# Tuning a minibinder against an Aeropyrum guanylyltransferase

Target sequence: MIDCLVMAGGQGARMGFREKPLLSVCGQPMLLRVLSALRMACRRIAIVYSRHTPGVKRLCLSGALGAVECIEGPGSYVKDLRLGFSHISTPLLVAPADMPFLNPHHLNLFIDRALADGASIVNLSLRGRGLTGLSVFKHHRGWWRDVETNGCWALDVDTWEDFRRAGELCGGECTGEGLRLEL

Starting binder sequence: METKKYKMNGYDVEVSMKWDEKYEVYNFKLIVINPKGKIYDLEAIVKGFDKENVEIFDLRDGGRKITSMDLDEFEELYDFVKEFAKKFLKENV

This is the structural model for those sequences.
């Protein structure tokens, strides 16, 4: 079990400035899909929201997100991340709120791989797309390593094309597959 | 695409910029060399509020999301890009 931080304060700048964590994929807001996976791997979950994500704030204040800690960040990714780091110790899984097919199996494989690595920071990248925003911080600074997968479980929804593709993948291909993390 | 060259706080910057009228943001492409000689190939989406205030909405290095590098390095780079963008927009917009 690892402590986890969800970055949910972004502006959605590549998706028409929509509140991305609350866009529905497969009938459920992406934030809720990410949290569902994290609850099976995380000891503590903190969520950083901002003035750019008022819907996430409302869900936090209402208690609708369950046993999570919600933190209002200044709305800059870097400062939101540093605020999160001051709230939760390493080793820490940092997760974006836009990975709708994240699942406990692949998440635990990535966490185990990252904890065994010598690097201070281990990032997940998706082949052909680059960094997903999923990372394990064993320390706040130091040497880092990128770990690549080709599995659709790691799809981050960054554009409207990504959103459309995510809708086409509903039906379990990415959430129940026996795909292995390529390391 | 027209590029300009600057020196600021021991950094070297080669920059081009494009206004996105639809979302009212500036799209920056920057080659940044820090005082220690490290080179970054950056893309930044920047919102200007009143020429005295800017916000970076997205920052990438080599096409990668800058979300998971060394935090001190990330913060230093972010702060530099923010201050550079502020000065650049004031002088050129």
């Amino acid at each position: 079990m690892i402590d986890c931080l969800v970055m949910a304060g972004g502006q959605g700048a590549r998706m028409g400035f929509r509140e991305k964590p609350l866009l529905s994929v497969c009938g459920q807001p992406m934030l809720l899909r990410v949290l569902s996976a994290l609850r099976m791997a995380c000891r503590r979950i903190a969520i950083v929201y901002s003035r750019h994500t008022p819907g996430v704030k409302r869900l936090c204040l209402s208690g609708a997100l369950g046993a999570v800690e919600c933190i209002e960040g200044p709305g800059s990714y870097v400062k939101d991340l540093r605020l999160g780091f001051s709230h939760i110790s390493t080793p820490l899984l940092v997760a974006p709120a836009d990975m709708p097919f994240l699942n406990p199996h692949h998440l635990n494989l990535f966490i185990d791989r990252a904890l065994a690595d010598g690097a201070s920071i281990v990032n997940l990248s998706l082949r052909g797309r680059g960094l997903t925003g999923l990372s394990v911080f064993k320390h706040h600074r130091g040497w880092w390593r990128d770990v690549e997968t080709n599995g659709c479980w790691a799809l981050d929804v960054d554009t409207w094309e990504d959103f459309r593709r995510a809708g086409e993948l509903c039906g379990g291909e990415c959430t129940g597959e026996g795909l292995r993390l390529e390391l | 695409m027209e590029t300009k060259k600057y020196k600021m706080n021991g950094y070297d910057v080669e920059v081009s910029m494009k206004w996105d009228e639809k979302y009212e943001v500036y799209n920056f492409k920057l080659i940044v060399i820090n005082p220690k000689g490290k080179i970054y190939d950056l893309e930044a989406i920047v919102k200007g509020f009143d020429k005295e205030n800017v916000e970076i909405f997205d920052l990438r290095d080599g096409g990668r999301k800058i979300t998971s590098m060394d935090l001190d390095e990330f913060e230093e780079l972010y702060d530099f890009v923010k201050e550079f963008a502020k000065k650049f927009l004031k002088e050129n917009v």

Our target was the nucleoside triphosphate:adenosylcobinamide-phosphate guanylyltransferase of Aeropyrum, and our binder had 93 residues. Picture the site in three parts. The binder's sheet lay against a target loop bearing Gln11, Arg14 and Phe17. A binder loop reached toward the target's acidic Asp98 and Asp156. Finally, the binder's helix covered the target's Tyr77, Val78, Leu81 and Phe85, a hydrophobic patch bordered by Lys79, Arg82 and Arg141.

Every structure and verdict here came from prediction, with no experiment behind it. Each mutant was compared with the baseline, meaning the best design up to that point, and only a superior mutant was carried forward.

## 1. R60K + D72E

This pair was inferior by the score. In the baseline, binder Arg60 formed a salt bridge with target Asp158, while binder Asp72 paired with target Arg82 and Arg141. Both mutations preserved charge, yet the mutant could not be placed reliably on the target. Side-chain shape may have mattered, though we cannot say at which position.

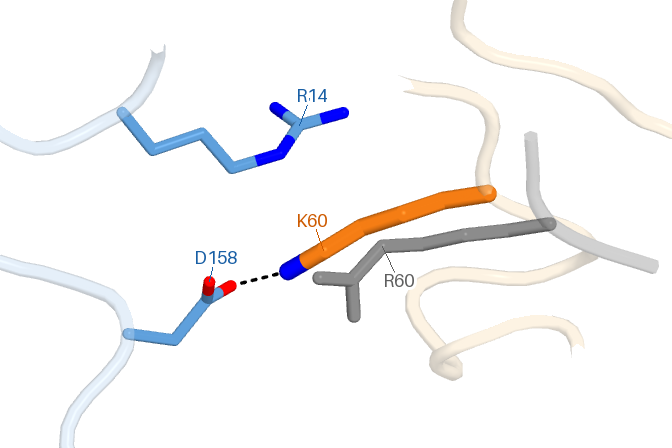
R60K beside target Arg14 and Asp158, with the old side chain gray, the new one orange and target residues blue. Throughout, dashed lines are the polar contacts of just the one model drawn; some don't hold up in repeat predictions, and the text doesn't count them.

## 2. D58E + D72W

By the score, this mutant was far inferior. Binder Asp58 had paired with target Arg14, and glutamate lengthened its reach. Tryptophan replaced the acid facing target Arg82 and Arg141 with a bulky, neutral ring. No dependable binding arrangement emerged, and either mutation could have been responsible.

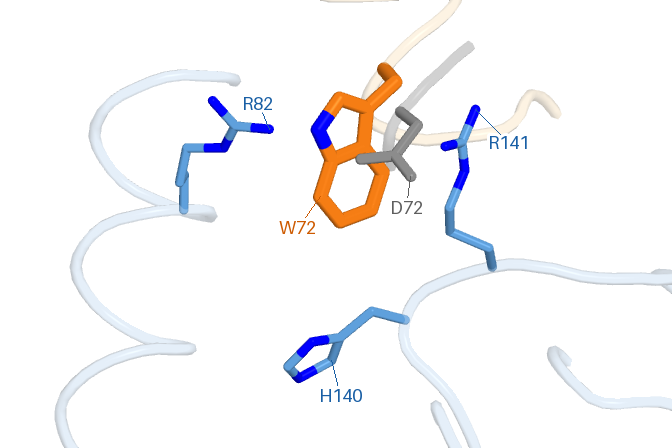
D72W with target Arg82, His140 and Arg141.

## 3. K65L + S68N

The score rated this combination inferior. Binder Lys65 had formed salt bridges with target Asp98 and Asp156 and a hydrogen bond to the backbone of Thr132, none of which a leucine side chain can supply. Binder Ser68 had only grazed target Asn123. That made the lost lysine the likelier culprit, but the mutations came together and the mutant's placement was uncertain.

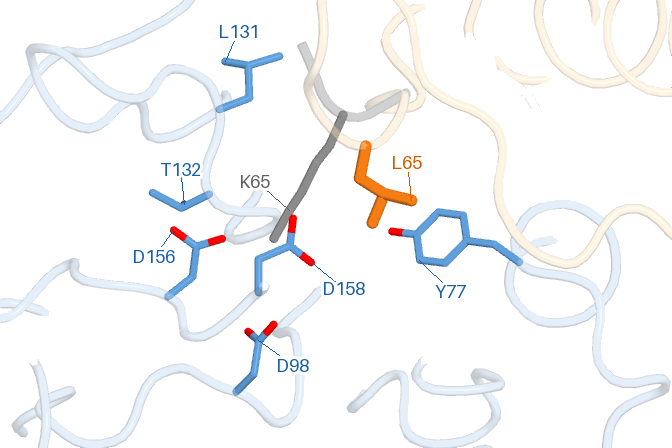
K65L near target Asp98, Thr132 and Asp156.

## 4. K65N

This single mutation was far inferior by the score. Here we had binder Lys65 changed in isolation, and the prediction no longer settled on a convincing complex. Asparagine is polar but short and neutral, so the target's Asp98 and Asp156 probably called for a positive charge on a long arm.

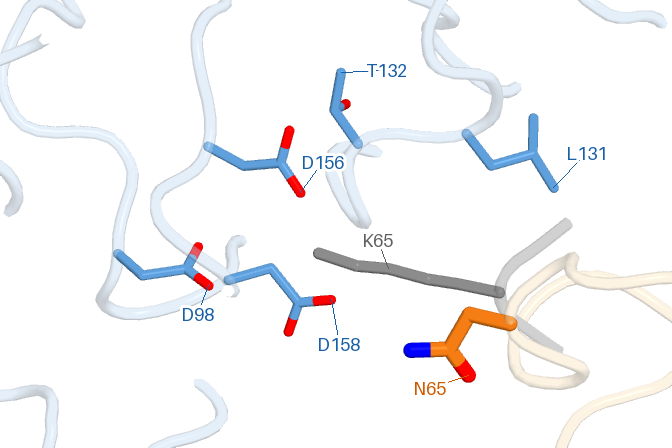
K65N among target Asp98, Leu131, Thr132 and Asp156.

## 5. R60K + K65A

Together these proved far inferior by the score. Alanine removed the binder amine that had reached target Asp98 and Asp156, while lysine replaced the arginine beside target Asp158. The new contacts could not be read with confidence. Losing Lys65 could plausibly account for the decline, although R60K may have contributed.

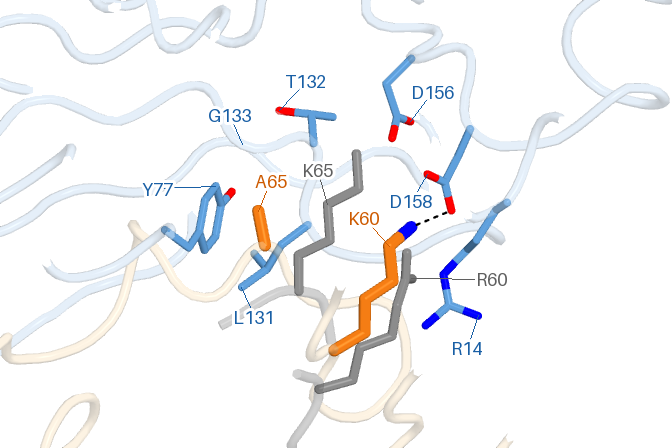
K65A and R60K with target Arg14, Thr132, Asp156 and Asp158.

## 6. F57A

This mutant was far superior by the score and became the baseline. Binder Phe57 had rested against target Gln11 and Phe17, and the much smaller alanine still touched both. Meanwhile, binder Lys47 gained a hydrogen bond to that same glutamine and contact with that phenylalanine, and binder Lys65 settled against target Thr132.

Why would removing a ring help? One reading is that it had crowded this part of the sheet, and trimming it let a neighbour reach the target loop.

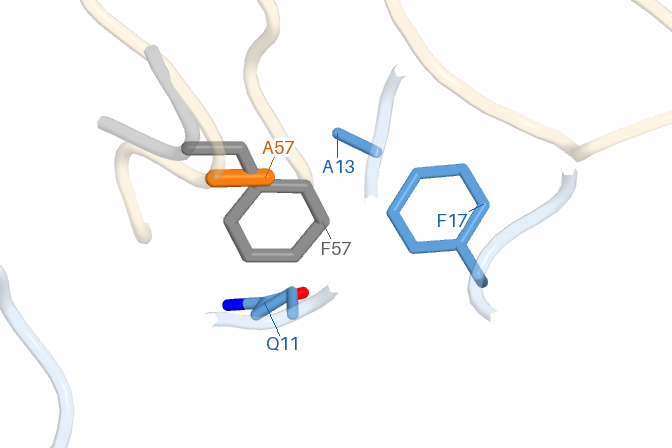
F57A against target Gln11, Ala13 and Phe17.

## 7. L71I + A85I

The pair was superior by the score, and both mutations joined F57A in the baseline. Like the leucine before it, binder Ile71 nestled among target Leu81, Arg82, Phe85 and His140, sharing a backbone hydrogen bond with His140. It also reached target Arg141. Nearby, binder Ser68 traded its contacts with target Trp144 for hydrogen bonds to Asn123 and Ser135, and binder Asp70 bonded to the backbone of target Gly142.

Binder position 85 made no lasting target contact before or after. Isoleucine's branching at 71 may have reseated the adjoining loop, but neither mutation was tested alone.

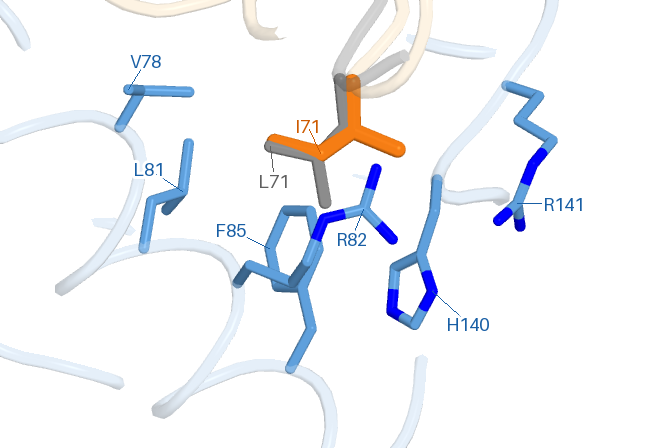
L71I surrounded by target Leu81, Arg82, Phe85, His140 and Arg141.

## 8. F74Y

Adding this hydroxyl left the design inferior by the score. Binder Phe74 had lain against target Tyr77 and Val78, whereas tyrosine only brushed Val78. The binder also lost hydrogen bonds to target Asn123, His140 and Gly142. Presumably the polar tip fitted this hydrophobic surface poorly and unsettled the surrounding interface.

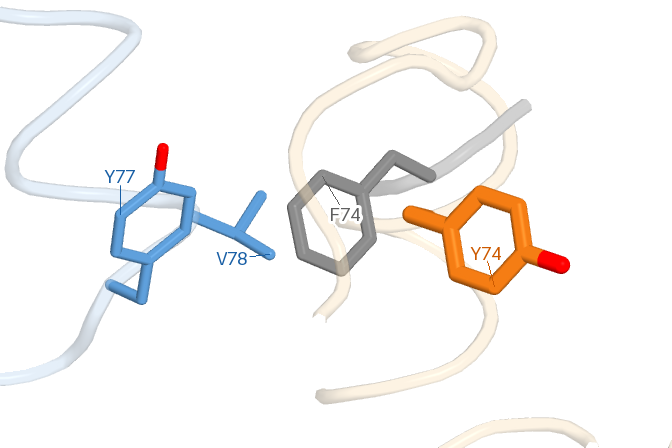
F74Y facing target Tyr77 and Val78.

## 9. E55T

Threonine came out inferior by the score. Binder Glu55 had made a salt bridge with target Arg51 and a hydrogen bond to Gln11. Its short, neutral replacement scarcely reached Gln11, and binder Lys47 lost its bond to that residue too. The glutamate seemed to hold a small polar network together.

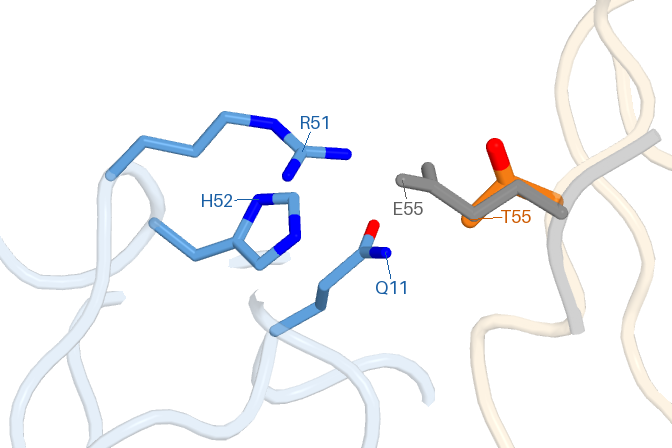
E55T alongside target Gln11, Arg51 and His52.

## 10. Y23R + D70F

The score judged this mutant far inferior. Binder Tyr23 had covered target Gly16 and Phe17, but arginine only skimmed that loop. Binder Phe70 still touched target Arg141 and Gly142, but could not accept the hydrogen bond that aspartate had made with the Gly142 backbone. Binder Lys65 and Ser68 lost hydrogen bonds as well. With contacts eroded in both places, we cannot divide the blame.

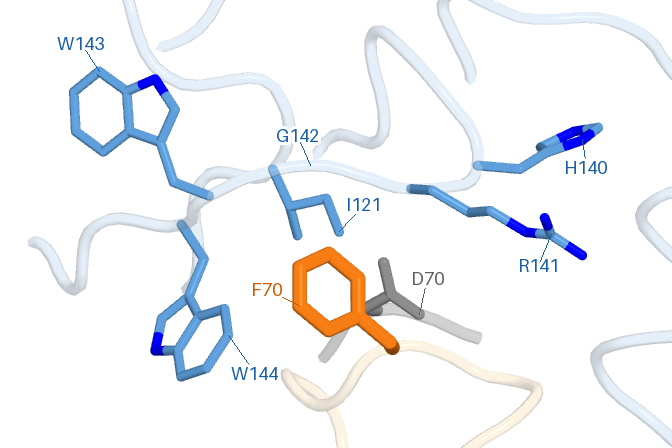
D70F near target Arg141, Gly142 and Trp144.

## 11. Y23F

This mutant was about level by the score, so the baseline stood. Phenylalanine met target Gly16 and Phe17 just as binder Tyr23 had, suggesting that the ring did the work and the hydroxyl added little.

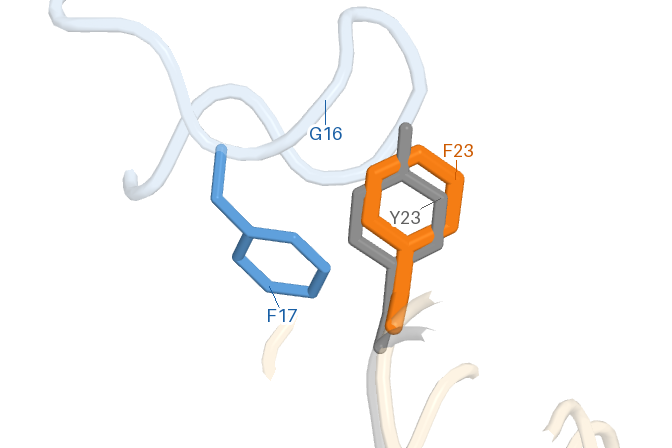
Y23F next to target Gly16 and Phe17.

## 12. K65S

Serine was inferior to the baseline by the score. Gone were binder Lys65's salt bridges to target Asp98 and Asp156 and its hydrogen bond to Thr132, leaving a glancing contact with Leu131. Contacts shifted elsewhere too, with binder Phe74 newly reaching target Leu81. As with asparagine, a small polar group apparently could not replace lysine's charge and reach.

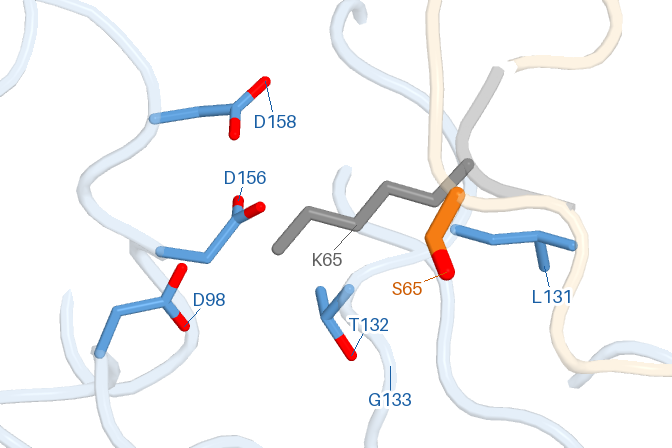
K65S with target Asp98, Leu131, Thr132 and Asp156.

## 13. S68G

By the score, glycine was superior, and it entered the baseline. Binder position 68 kept its backbone hydrogen bond to target Asn123 but gave up serine's bond to Ser135 and contact with Phe137. Binder Asp70 gained contact with target Trp144.

Those contacts alone did not explain the improvement. Glycine allows unusual backbone angles, so perhaps the loop sat with less strain.

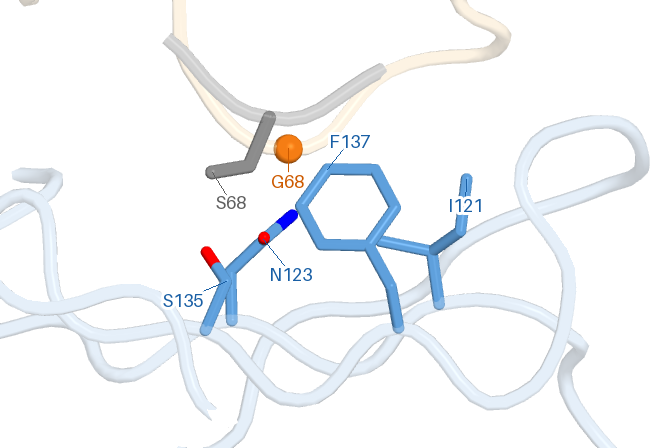
S68G beside target Asn123, Ser135 and Phe137.

## 14. E73D

The score was essentially unchanged, and the mutation was not kept. Binder Glu73 had leaned on target Trp144, which the shorter aspartate hardly reached. That contact seemed to contribute little.

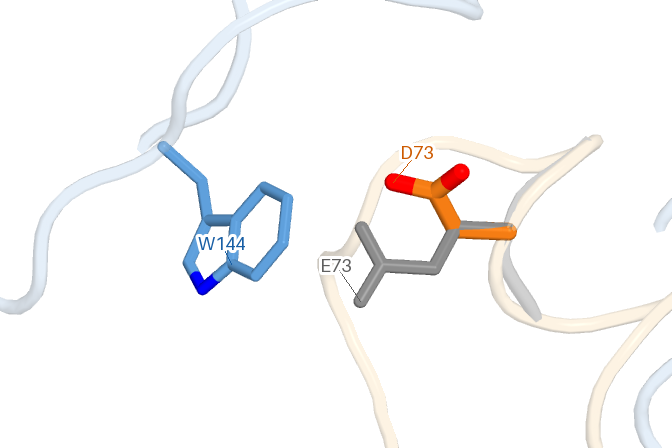
E73D and target Trp144.

## 15. D72N

This mutant roughly tied with the baseline by the score and was set aside. Binder Asp72's salt bridges to target Arg82 and Arg141 gave way to a hydrogen bond with Arg82, while packing against Arg141 remained. Binder Asp70 picked up a salt bridge to target Arg141, which may have compensated.

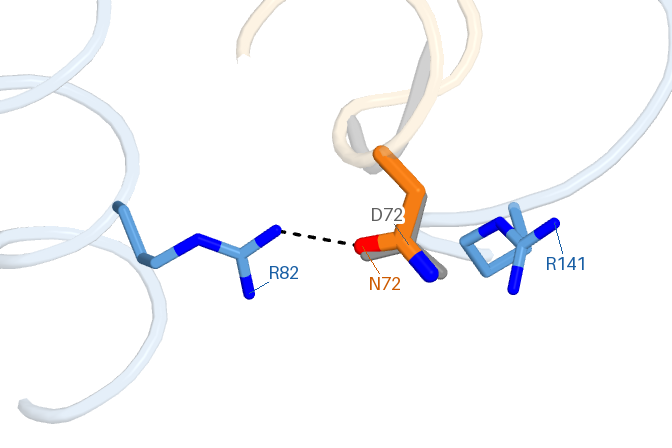
D72N facing target Arg82 and Arg141.

## 16. D72H

Histidine was also comparable by the score, and binder Asp72 stayed. The ring lay against target Arg141 without the aspartate's salt bridges, and binder Asp70 again paired with that arginine. A negative charge at 72 thus appeared dispensable, at least in this baseline.

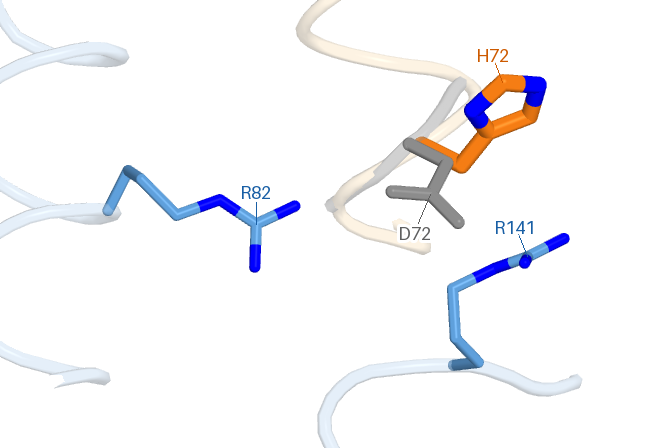
D72H alongside target Arg82 and Arg141.

## 17. E75D

Shortening this acid left the score about where it was, and the baseline held. Like the glutamate, binder Asp75 formed salt bridges with target Lys79 and Arg82 and touched Val78. It lost the packing against those basic side chains, apparently at little cost.

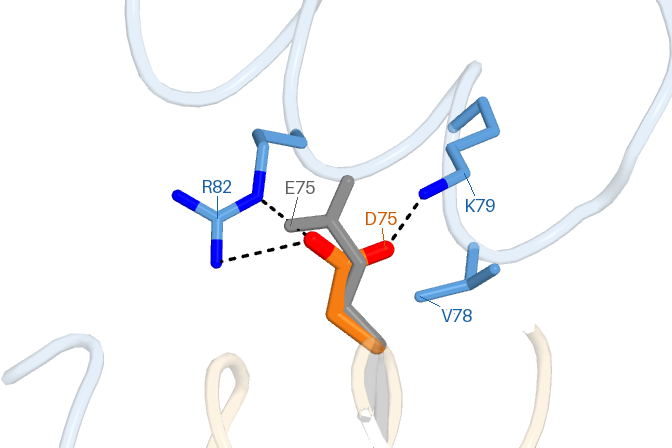
E75D among target Val78, Lys79 and Arg82.

## The final design and what the target wants

The best design carried F57A + S68G + L71I + A85I. It was far superior to the start by the score, and its interface was predicted with confidence.

Final binder sequence: METKKYKMNGYDVEVSMKWDEKYEVYNFKLIVINPKGKIYDLEAIVKGFDKENVEIADLRDGGRKITGMDIDEFEELYDFVKEFIKKFLKENV

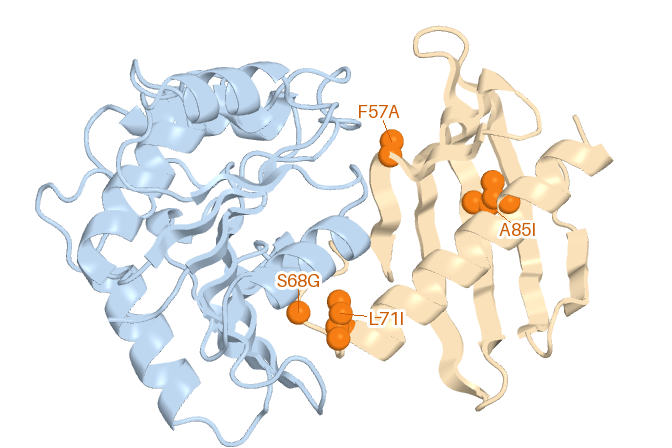
The whole final complex, with the target pale blue, the binder pale orange and side chains that differ from the start as orange spheres.

So what did the predictions favor? Opposite the target's Gln11 and Phe17, they favored a small side chain at binder position 57, with Lys47 reaching in and Glu55 also engaging target Arg51. Either tyrosine or phenylalanine served at binder position 23.

In the binder's loop, they favored Lys65 against the target's acids, as every mutant lacking it was inferior. Glycine was preferred to serine at 68. Binder Asp70 looked worth keeping, although it was never changed alone.

Along the binder's helix, they favored hydrophobic side chains on the hydrophobic patch: Phe74, and Ile71 as tested together with Ile85. The binder's surrounding acids were more forgiving, with asparagine or histidine tolerated at 72 and aspartate at 73 or 75.

The predictions argued against removing Lys65, putting a short neutral residue at 55, or adding a hydroxyl at 74. They also gave reason for caution with Y23R, D58E, R60K, D70F, D72E and D72W, each seen only in an inferior pair.